# Mutating a minibinder against Acinetobacter 5-carboxymethyl-2-hydroxymuconate Delta-isomerase

The target was 5-carboxymethyl-2-hydroxymuconate Delta-isomerase from Acinetobacter.

Target sequence: MPHIIVEQSANLKNIDAIDLLTELNHALFASGSVAHIDEIKSRLRIDDDFVIGSGNHHQAYIHVKIHLLSGRTFEQKQKISECVMQRLKQYKFFNADQLELQLCVELIEMDREFYIKTKLNLN

Starting binder sequence: GEDYEPEINVYIFGDTVIIRIYYKKGDEILGPISAFYRLQEDGRLELYSIFESYDEISEELLEEALEIMEEIAEELEELLEELEN

The two are predicted to dock like this:
Amino acid sequence: MPHIIVEQSANLKNIDAIDLLTELNHALFASGSVAHIDEIKSRLRIDDDFVIGSGNHHQAYIHVKIHLLSGRTFEQKQKISECVMQRLKQYKFFNADQLELQLCVELIEMDREFYIKTKLNLN
Amino acid sequence: GEDYEPEINVYIFGDTVIIRIYYKKGDEILGPISAFYRLQEDGRLELYSIFESYDEISEELLEEALEIMEEIAEELEELLEELEN
Repeated sequence: MPHIIVEQSANLKNIDAIDLLTELNHALFASGSVAHIDEIKSRLRIDDDFVIGSGNHHQAYIHVKIHLLSGRTFEQKQKISECVMQRLKQYKFFNADQLELQLCVELIEMDREFYIKTKLNLN
Repeated sequence: GEDYEPEINVYIFGDTVIIRIYYKKGDEILGPISAFYRLQEDGRLELYSIFESYDEISEELLEEALEIMEEIAEELEELLEELEN
């Protein structure tokens, strides 16, 4: 059951978090990773305290971590990462400060034996 | 085209339409190729992104996939217009 964790540097302003996360969920789904889009849960975290290299204020990052259950081939995982990266590259970030944005995608496998998910209806 | 048969899936998530194609020949599966469309206020589906697997899909199969996606998008536009009436 995929989880997307997006970590961004705080100097990257005016991101529509829901729109970005929705587009990343769609990309992850479109890669053939899961049968149902509702299996994907995503969140955005802003790193208020960050440093890139020696403290260059003209750089920013978005780091996308994709957590997937184990069992896929290398080629399947590569396609998933590439699909998410392609969508990220095509995403329109509103940036008036001419920041150099580093886009990072990382795929992390979760052990099937140690992952449990269930649904509960809250009243 | 090259003895591969397309498997086509269409998904609608609000204003986003995803058309995904796998090409299959026996046990061999190529792709996916996925096109992302945004439903506009005037009822058109606007292509805004395509994912393709690098070096896996021949140029001929990619061209076929894009033609299939365009045809499906046009059919969806017609169906959505009919439902509005």

All structures here were predicted, and every binding outcome was computed from them rather than measured.

## Trial 1: Y11H and L62K

The predicted interface with Y11H and L62K was likely worse than that of the starting design, which remained the incumbent. Binder Y11, on strand 1, had rested against target F29, while binder L62, in the helix, had no steady contact. The variant could not be placed reliably. Weaker aromatic packing was a plausible cause, but neither mutation was tested alone.

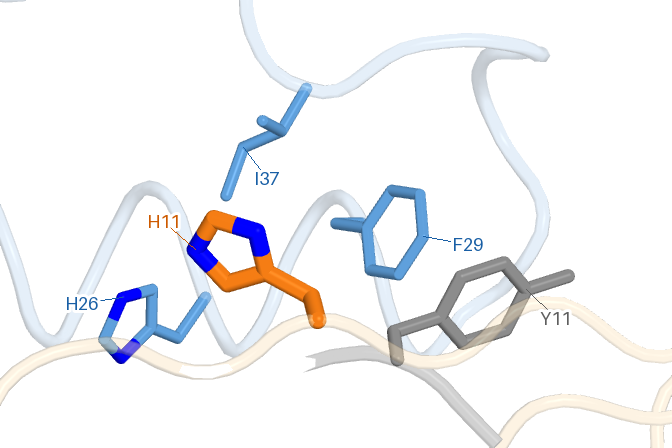
Y11H near target H26, F29 and I37, with the old side chain gray, the new one orange and target residues blue. Each close-up shows one of several predicted models, with close polar atoms joined by dashes; the discussion ignores those that don't recur across predictions.

## Trial 2: E52T

The binder bearing E52T was predicted to stick better and became the incumbent. In a binder loop, E52 had only grazed target Q86, whereas T52 hydrogen-bonded to it through the backbone. The branched threonine may have helped by settling the loop's conformation.

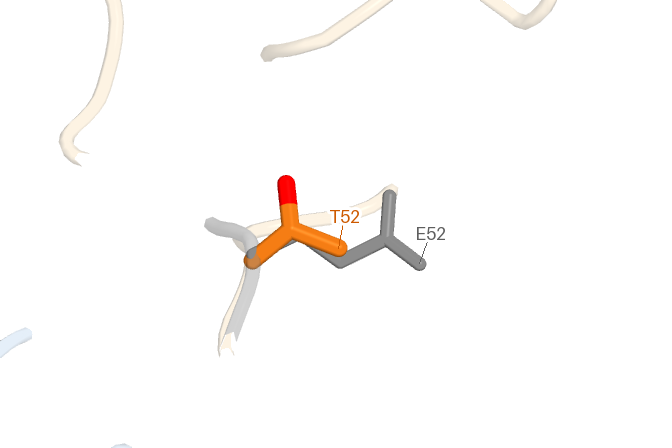
E52T, with no target residue close enough to be drawn.

## Trial 3: R20H

The computed call on R20H was strongly unfavorable. Binder R20, on strand 2, had bonded to the backbone of target F29 in the starting design, but in the incumbent it only brushed target F29, A30 and G32. Histidine gave no dependable binding mode. Arginine's reach may have mattered, though such light contacts did not explain so large a loss.

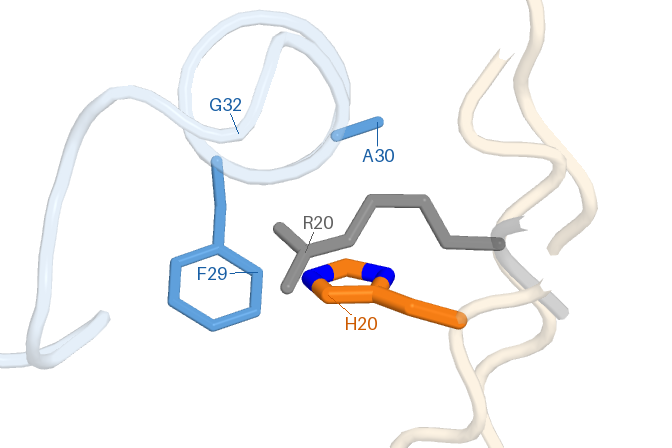
R20H beside target F29, A30 and G32.

## Trial 4: P32Y and S49M

With P32Y and S49M, the modelled interface was likely far worse than the incumbent's. Binder loop residue P32 had leaned on target S31, and binder S49, on strand 5, had hydrogen-bonded to target Q90. Both replacements added bulk, but no convincing complex emerged and the blame could not be divided.

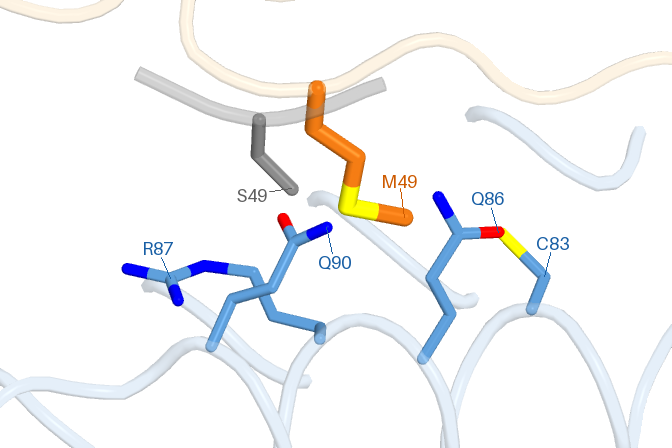
S49M among target C83, Q86, R87 and Q90.

## Trial 5: R20E and S49A

The binder carrying R20E and S49A was expected to hold far less well than the incumbent. The first mutation reversed a charge near target F29, A30 and G32, and the second removed the hydroxyl that bonded to target Q90. Either could have left the binder's placement so uncertain.

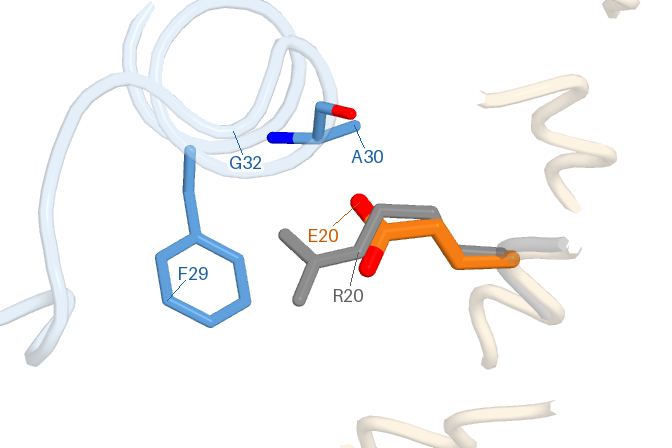
R20E laid onto the earlier design's pose, near target F29, A30 and G32.

## Trial 6: Y11Q and R38D

Y11Q and R38D were evaluated together, and the prediction was strongly unfavorable. The binder lost its ring against target F29, along with the strand 4 arginine that formed a salt bridge to target E23. Aspartate might well repel that glutamate, but there was no reliable complex or single mutant to confirm it.

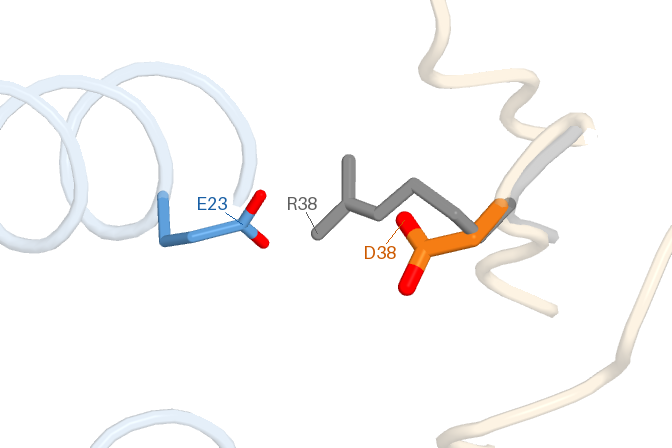
R38D laid onto the earlier design's pose, beside target E23.

## Trial 7: F13Y

The predicted interface for F13Y was likely far poorer than the incumbent's. Binder F13, on strand 1, had nestled among target H26, F29 and I37, and one added hydroxyl left the docking unresolved. This largely nonpolar patch may have offered the hydroxyl neither room nor a partner.

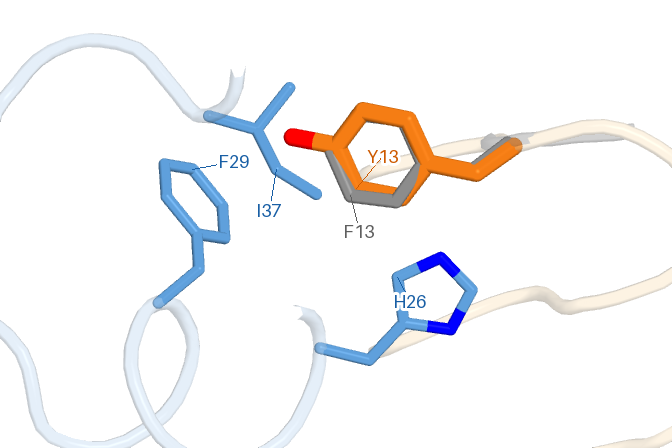
F13Y laid onto the earlier design's pose, among target H26, F29 and I37.

## Trial 8: S34A

The binder bearing S34A was predicted to stick far better and became the incumbent, keeping E52T. On binder strand 4, serine had hydrogen-bonded to the backbone of target A30, which alanine only skimmed. Elsewhere, binder I50 gained a backbone hydrogen bond to target Q90. Perhaps burying the hydroxyl had cost more than its bond repaid, or its removal let the sheet sit better.

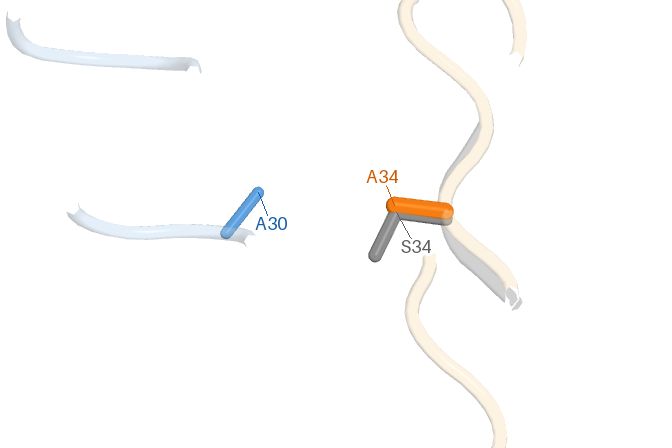
S34A opposite target A30.

## Trial 9: P32S

For P32S, the computed verdict was strongly unfavorable. The binder's loop proline had lain against target S31, and with serine no trustworthy arrangement was found. Proline both restricts the backbone and offers a small nonpolar surface, so either property may have been needed.

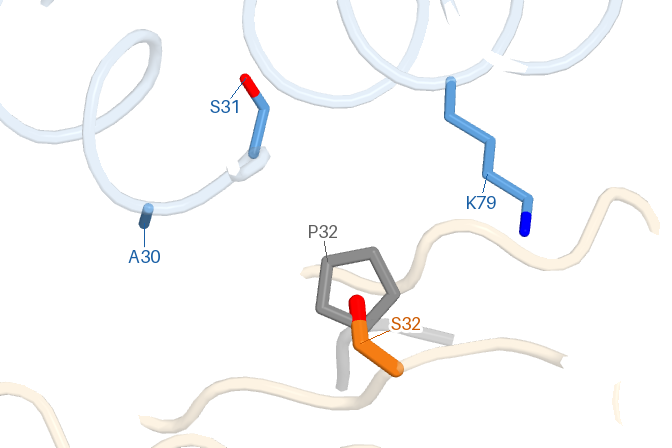
P32S laid onto the earlier design's pose, near target A30, S31 and K79.

## Trial 10: F51G

The modelled interface for F51G was likely far worse than the incumbent's. Binder F51, on strand 5, had covered E82, C83 and Q86 on a target helix, and the variant had no well-defined position. Glycine removed that whole packing surface and may also have loosened the strand.

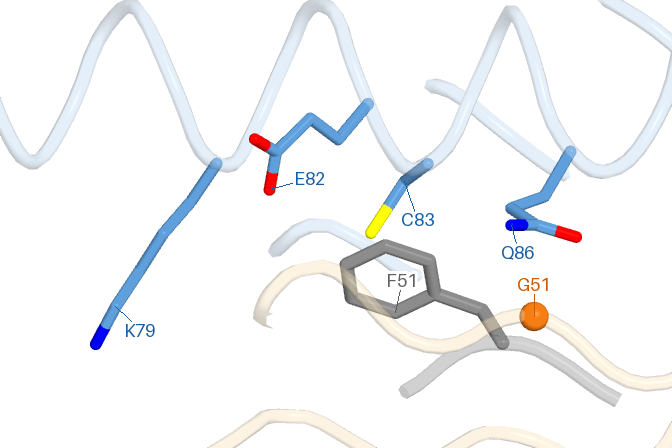
F51G facing target K79, E82, C83 and Q86.

## Trial 11: F13L and F51L

With F13L and F51L, the binder was expected to stick about as well as the incumbent, and the pair was not kept. Binder L13 retained the contacts with target H26, F29 and I37. Binder L51 still met target Q86 but exchanged target E82 and C83 for A27 and R87, while binder S49 lost its packing against that arginine. Hydrophobic bulk seemed sufficient without the rings, at least in this combination.

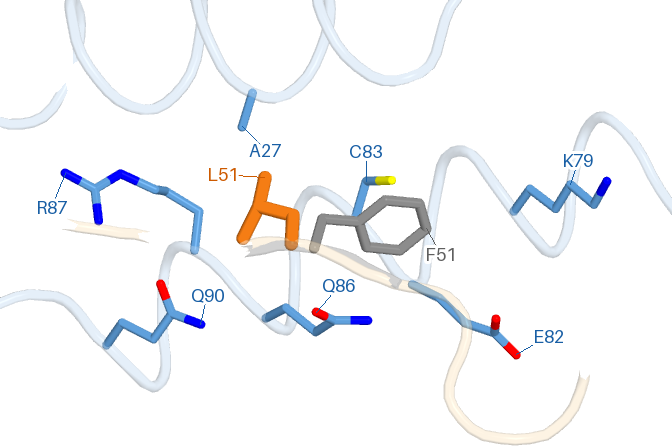
F51L amid target A27, E82, C83, Q86 and R87.

## Trial 12: F13Q

F13Q drew an unfavorable prediction. Glutamine hydrogen-bonded to the backbones of target A35 and I37 and lay against target H36, and the binder shifted. Binder I18 gained contact with target F29, binder P32 with target A30, and binder Y22 bonded to the backbone of target S31. However, binder T16 and I18 left target H26, and binder R20 lost the bond it had regained to the backbone of target F29. The new contacts apparently did not repay those surrendered.

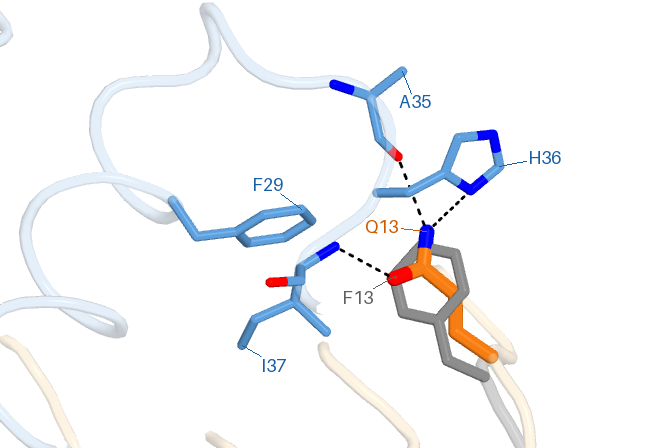
F13Q near target F29, A35, H36 and I37, with the old binder laid onto the new pose.

## Trial 13: F13P and E56D

The computed interface with F13P and E56D was likely far worse than the incumbent's. No credible complex resulted. Proline could have distorted binder strand 1 where it met target H26, F29 and I37, while shortening binder loop residue E56 could have strained its salt bridge to target K79.

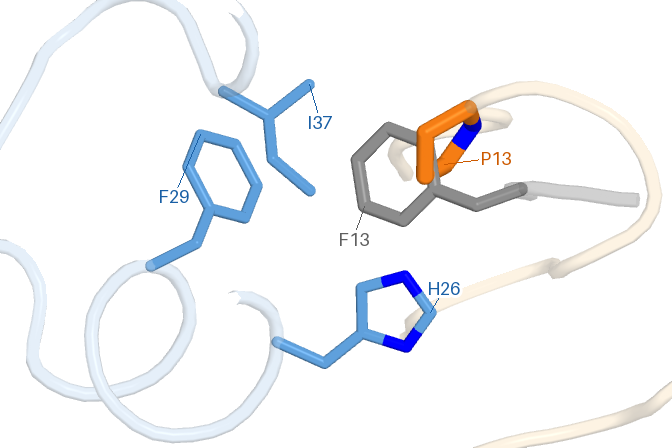
F13P beside target H26, F29 and I37.

## Trial 14: Y11W and S53Y

The binder bearing Y11W and S53Y was predicted to hold far more weakly than the incumbent. Binder Y11 had pressed on target F29, and binder loop residue S53 had scarcely reached target E82. Either larger side chain might have crowded the interface, but the modelled placement was too uncertain to tell.

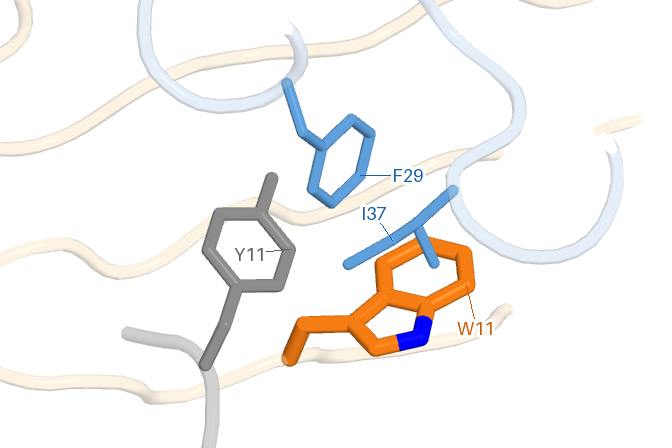
Y11W next to target F29 and I37.

## Trial 15: F13W and A34S

The computed call on F13W with A34S was strongly unfavorable. The variant found no clear seat on the target. Tryptophan may have been too large for target H26, F29 and I37, but restoring serine opposite target A30 also undid a large gain, so tryptophan's share was unknown.

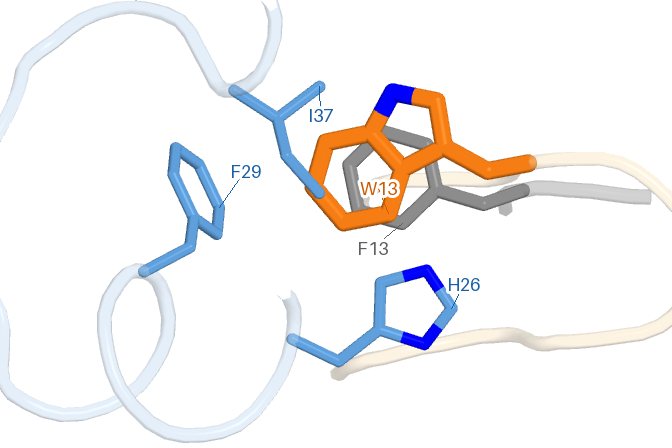
F13W among target H26, F29 and I37.

## Trial 16: T16S and P32N

The predicted interface for T16S with P32N was likely far poorer than the incumbent's. Binder T16, on strand 2, had contacted target H26, and binder P32 target S31; the variant's contacts could not be established. Losing the proline had been enough in trial 9, so this said little about the threonine's methyl group.

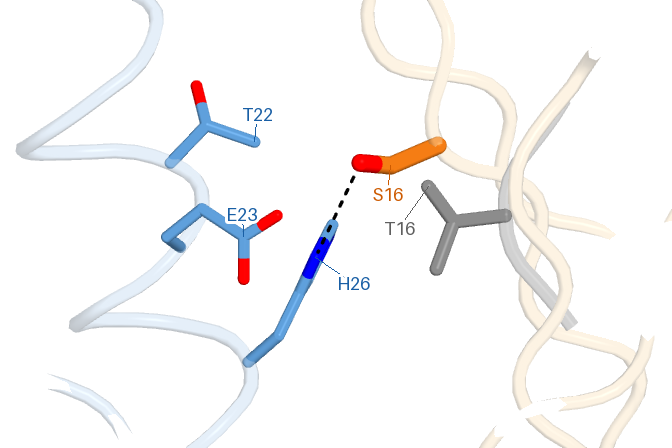
T16S near target T22, E23 and H26.

## Trial 17: I29V and S49F

The binder carrying I29V and S49F was predicted to stick better, and both joined E52T and S34A in the incumbent. Binder S49 had touched target R87 and bonded to target Q90, whereas F49 spread across target Q86, R87 and Q90. Binder Y48 lost its packing on target R87, and binder I50 its bond to target Q90.

On binder strand 3, I29 had grazed target K79, and V29 made no steady contact. A ring lying along the carbon stems of long polar side chains seemed the likelier source of the gain, though neither mutation was isolated.

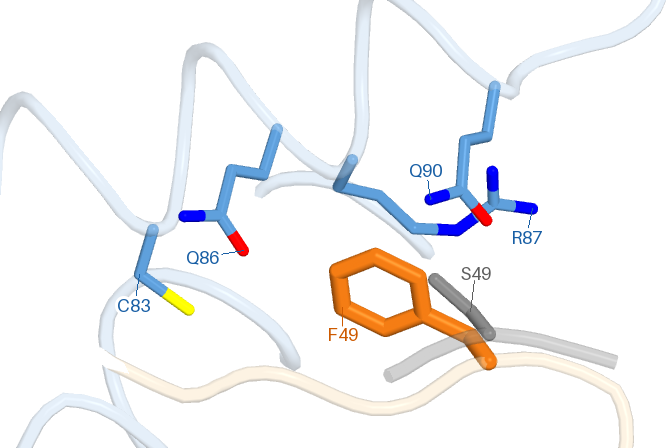
S49F alongside target C83, Q86, R87 and Q90.

## Trial 18: F36M

The prediction for F36M was neutral, and the incumbent stayed. On binder strand 4, methionine kept the ring's contacts with target H26 and A27 but not A30. Binder R20, F49 and F51 gained packing on target G32, C83 and K79 respectively, while binder F51 and T52 lost their hold on target Q86. These exchanges appeared to cancel.

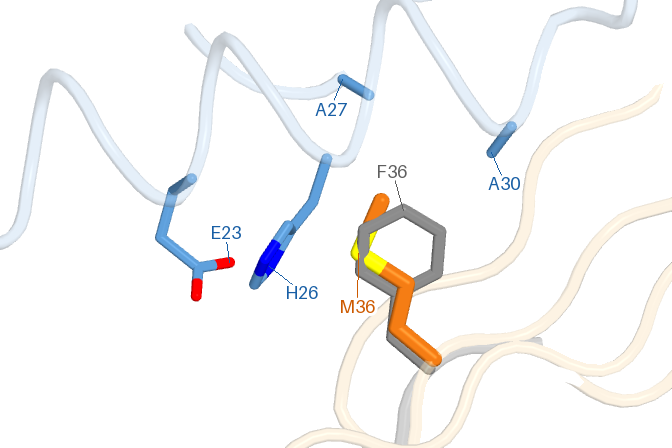
F36M facing target E23, H26, A27 and A30.

## Trial 19: G31Y

The modelled interface for G31Y was likely far worse than the incumbent's. Binder G31 had bonded to target K79 through its loop backbone. Tyrosine instead lay against that lysine and bonded to the backbone of target S31, while binder R20 gained packing on target A30 and binder F51 left target E82. The contacts did not explain so large a drop; the loop may have needed backbone angles that suit glycine.

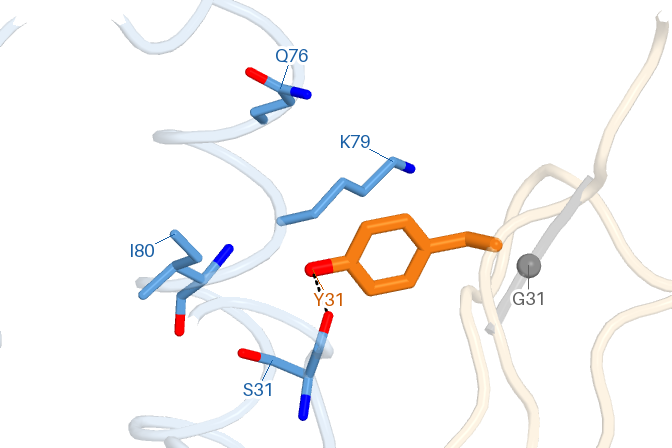
G31Y near target S31, Q76, K79 and I80.

## The final design

The best design came from trial 17. It carried I29V, S34A, S49F and E52T, had a confidently modelled interface, and was predicted to bind far better than the start.

Final binder sequence: GEDYEPEINVYIFGDTVIIRIYYKKGDEVLGPIAAFYRLQEDGRLELYFIFTSYDEISEELLEEALEIMEEIAEELEELLEELEN

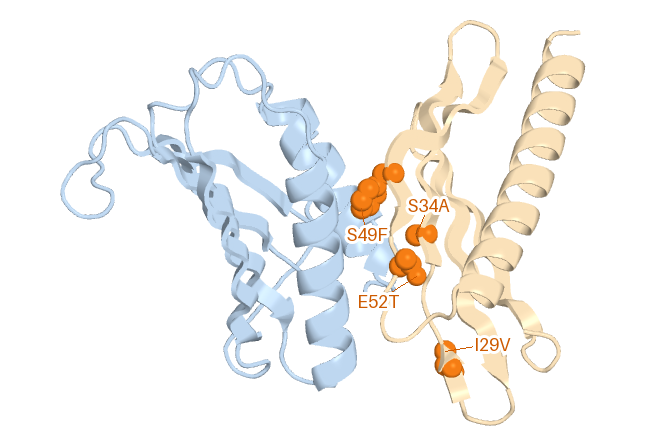
The final complex, with the target pale blue, the binder pale orange and side chains that differ from the start as orange spheres.

## What this target wants from a binder

The predictions favored a largely hydrophobic sheet laid across two helical stretches of the target. Against target H26, F29 and I37, binder position 13 suited phenylalanine, or leucine when paired with F51L. Binder position 36 accepted phenylalanine or methionine over target H26 and A27, and position 34 strongly preferred alanine to serine opposite target A30. Along the target helix from E82 to Q90, the models favored hydrophobic bulk at binder position 51 and probably phenylalanine at 49, with threonine over glutamate at 52.

Around this packing, they favored keeping binder R20 by the backbone of target F29, and G31 and P32 in the binder's loop. The best design also retained binder Y11 on target F29, binder T16 and I18 on target H26, and salt bridges from binder R38 and E56 to target E23 and K79 respectively, though none was tested alone.

The predictions argued against tyrosine or glutamine at binder position 13, stripping the side chain from 51, or disturbing the glycine-proline loop. They also gave no reason to preserve every hydrogen bond, since the largest predicted gain came from giving one up for a small nonpolar side chain.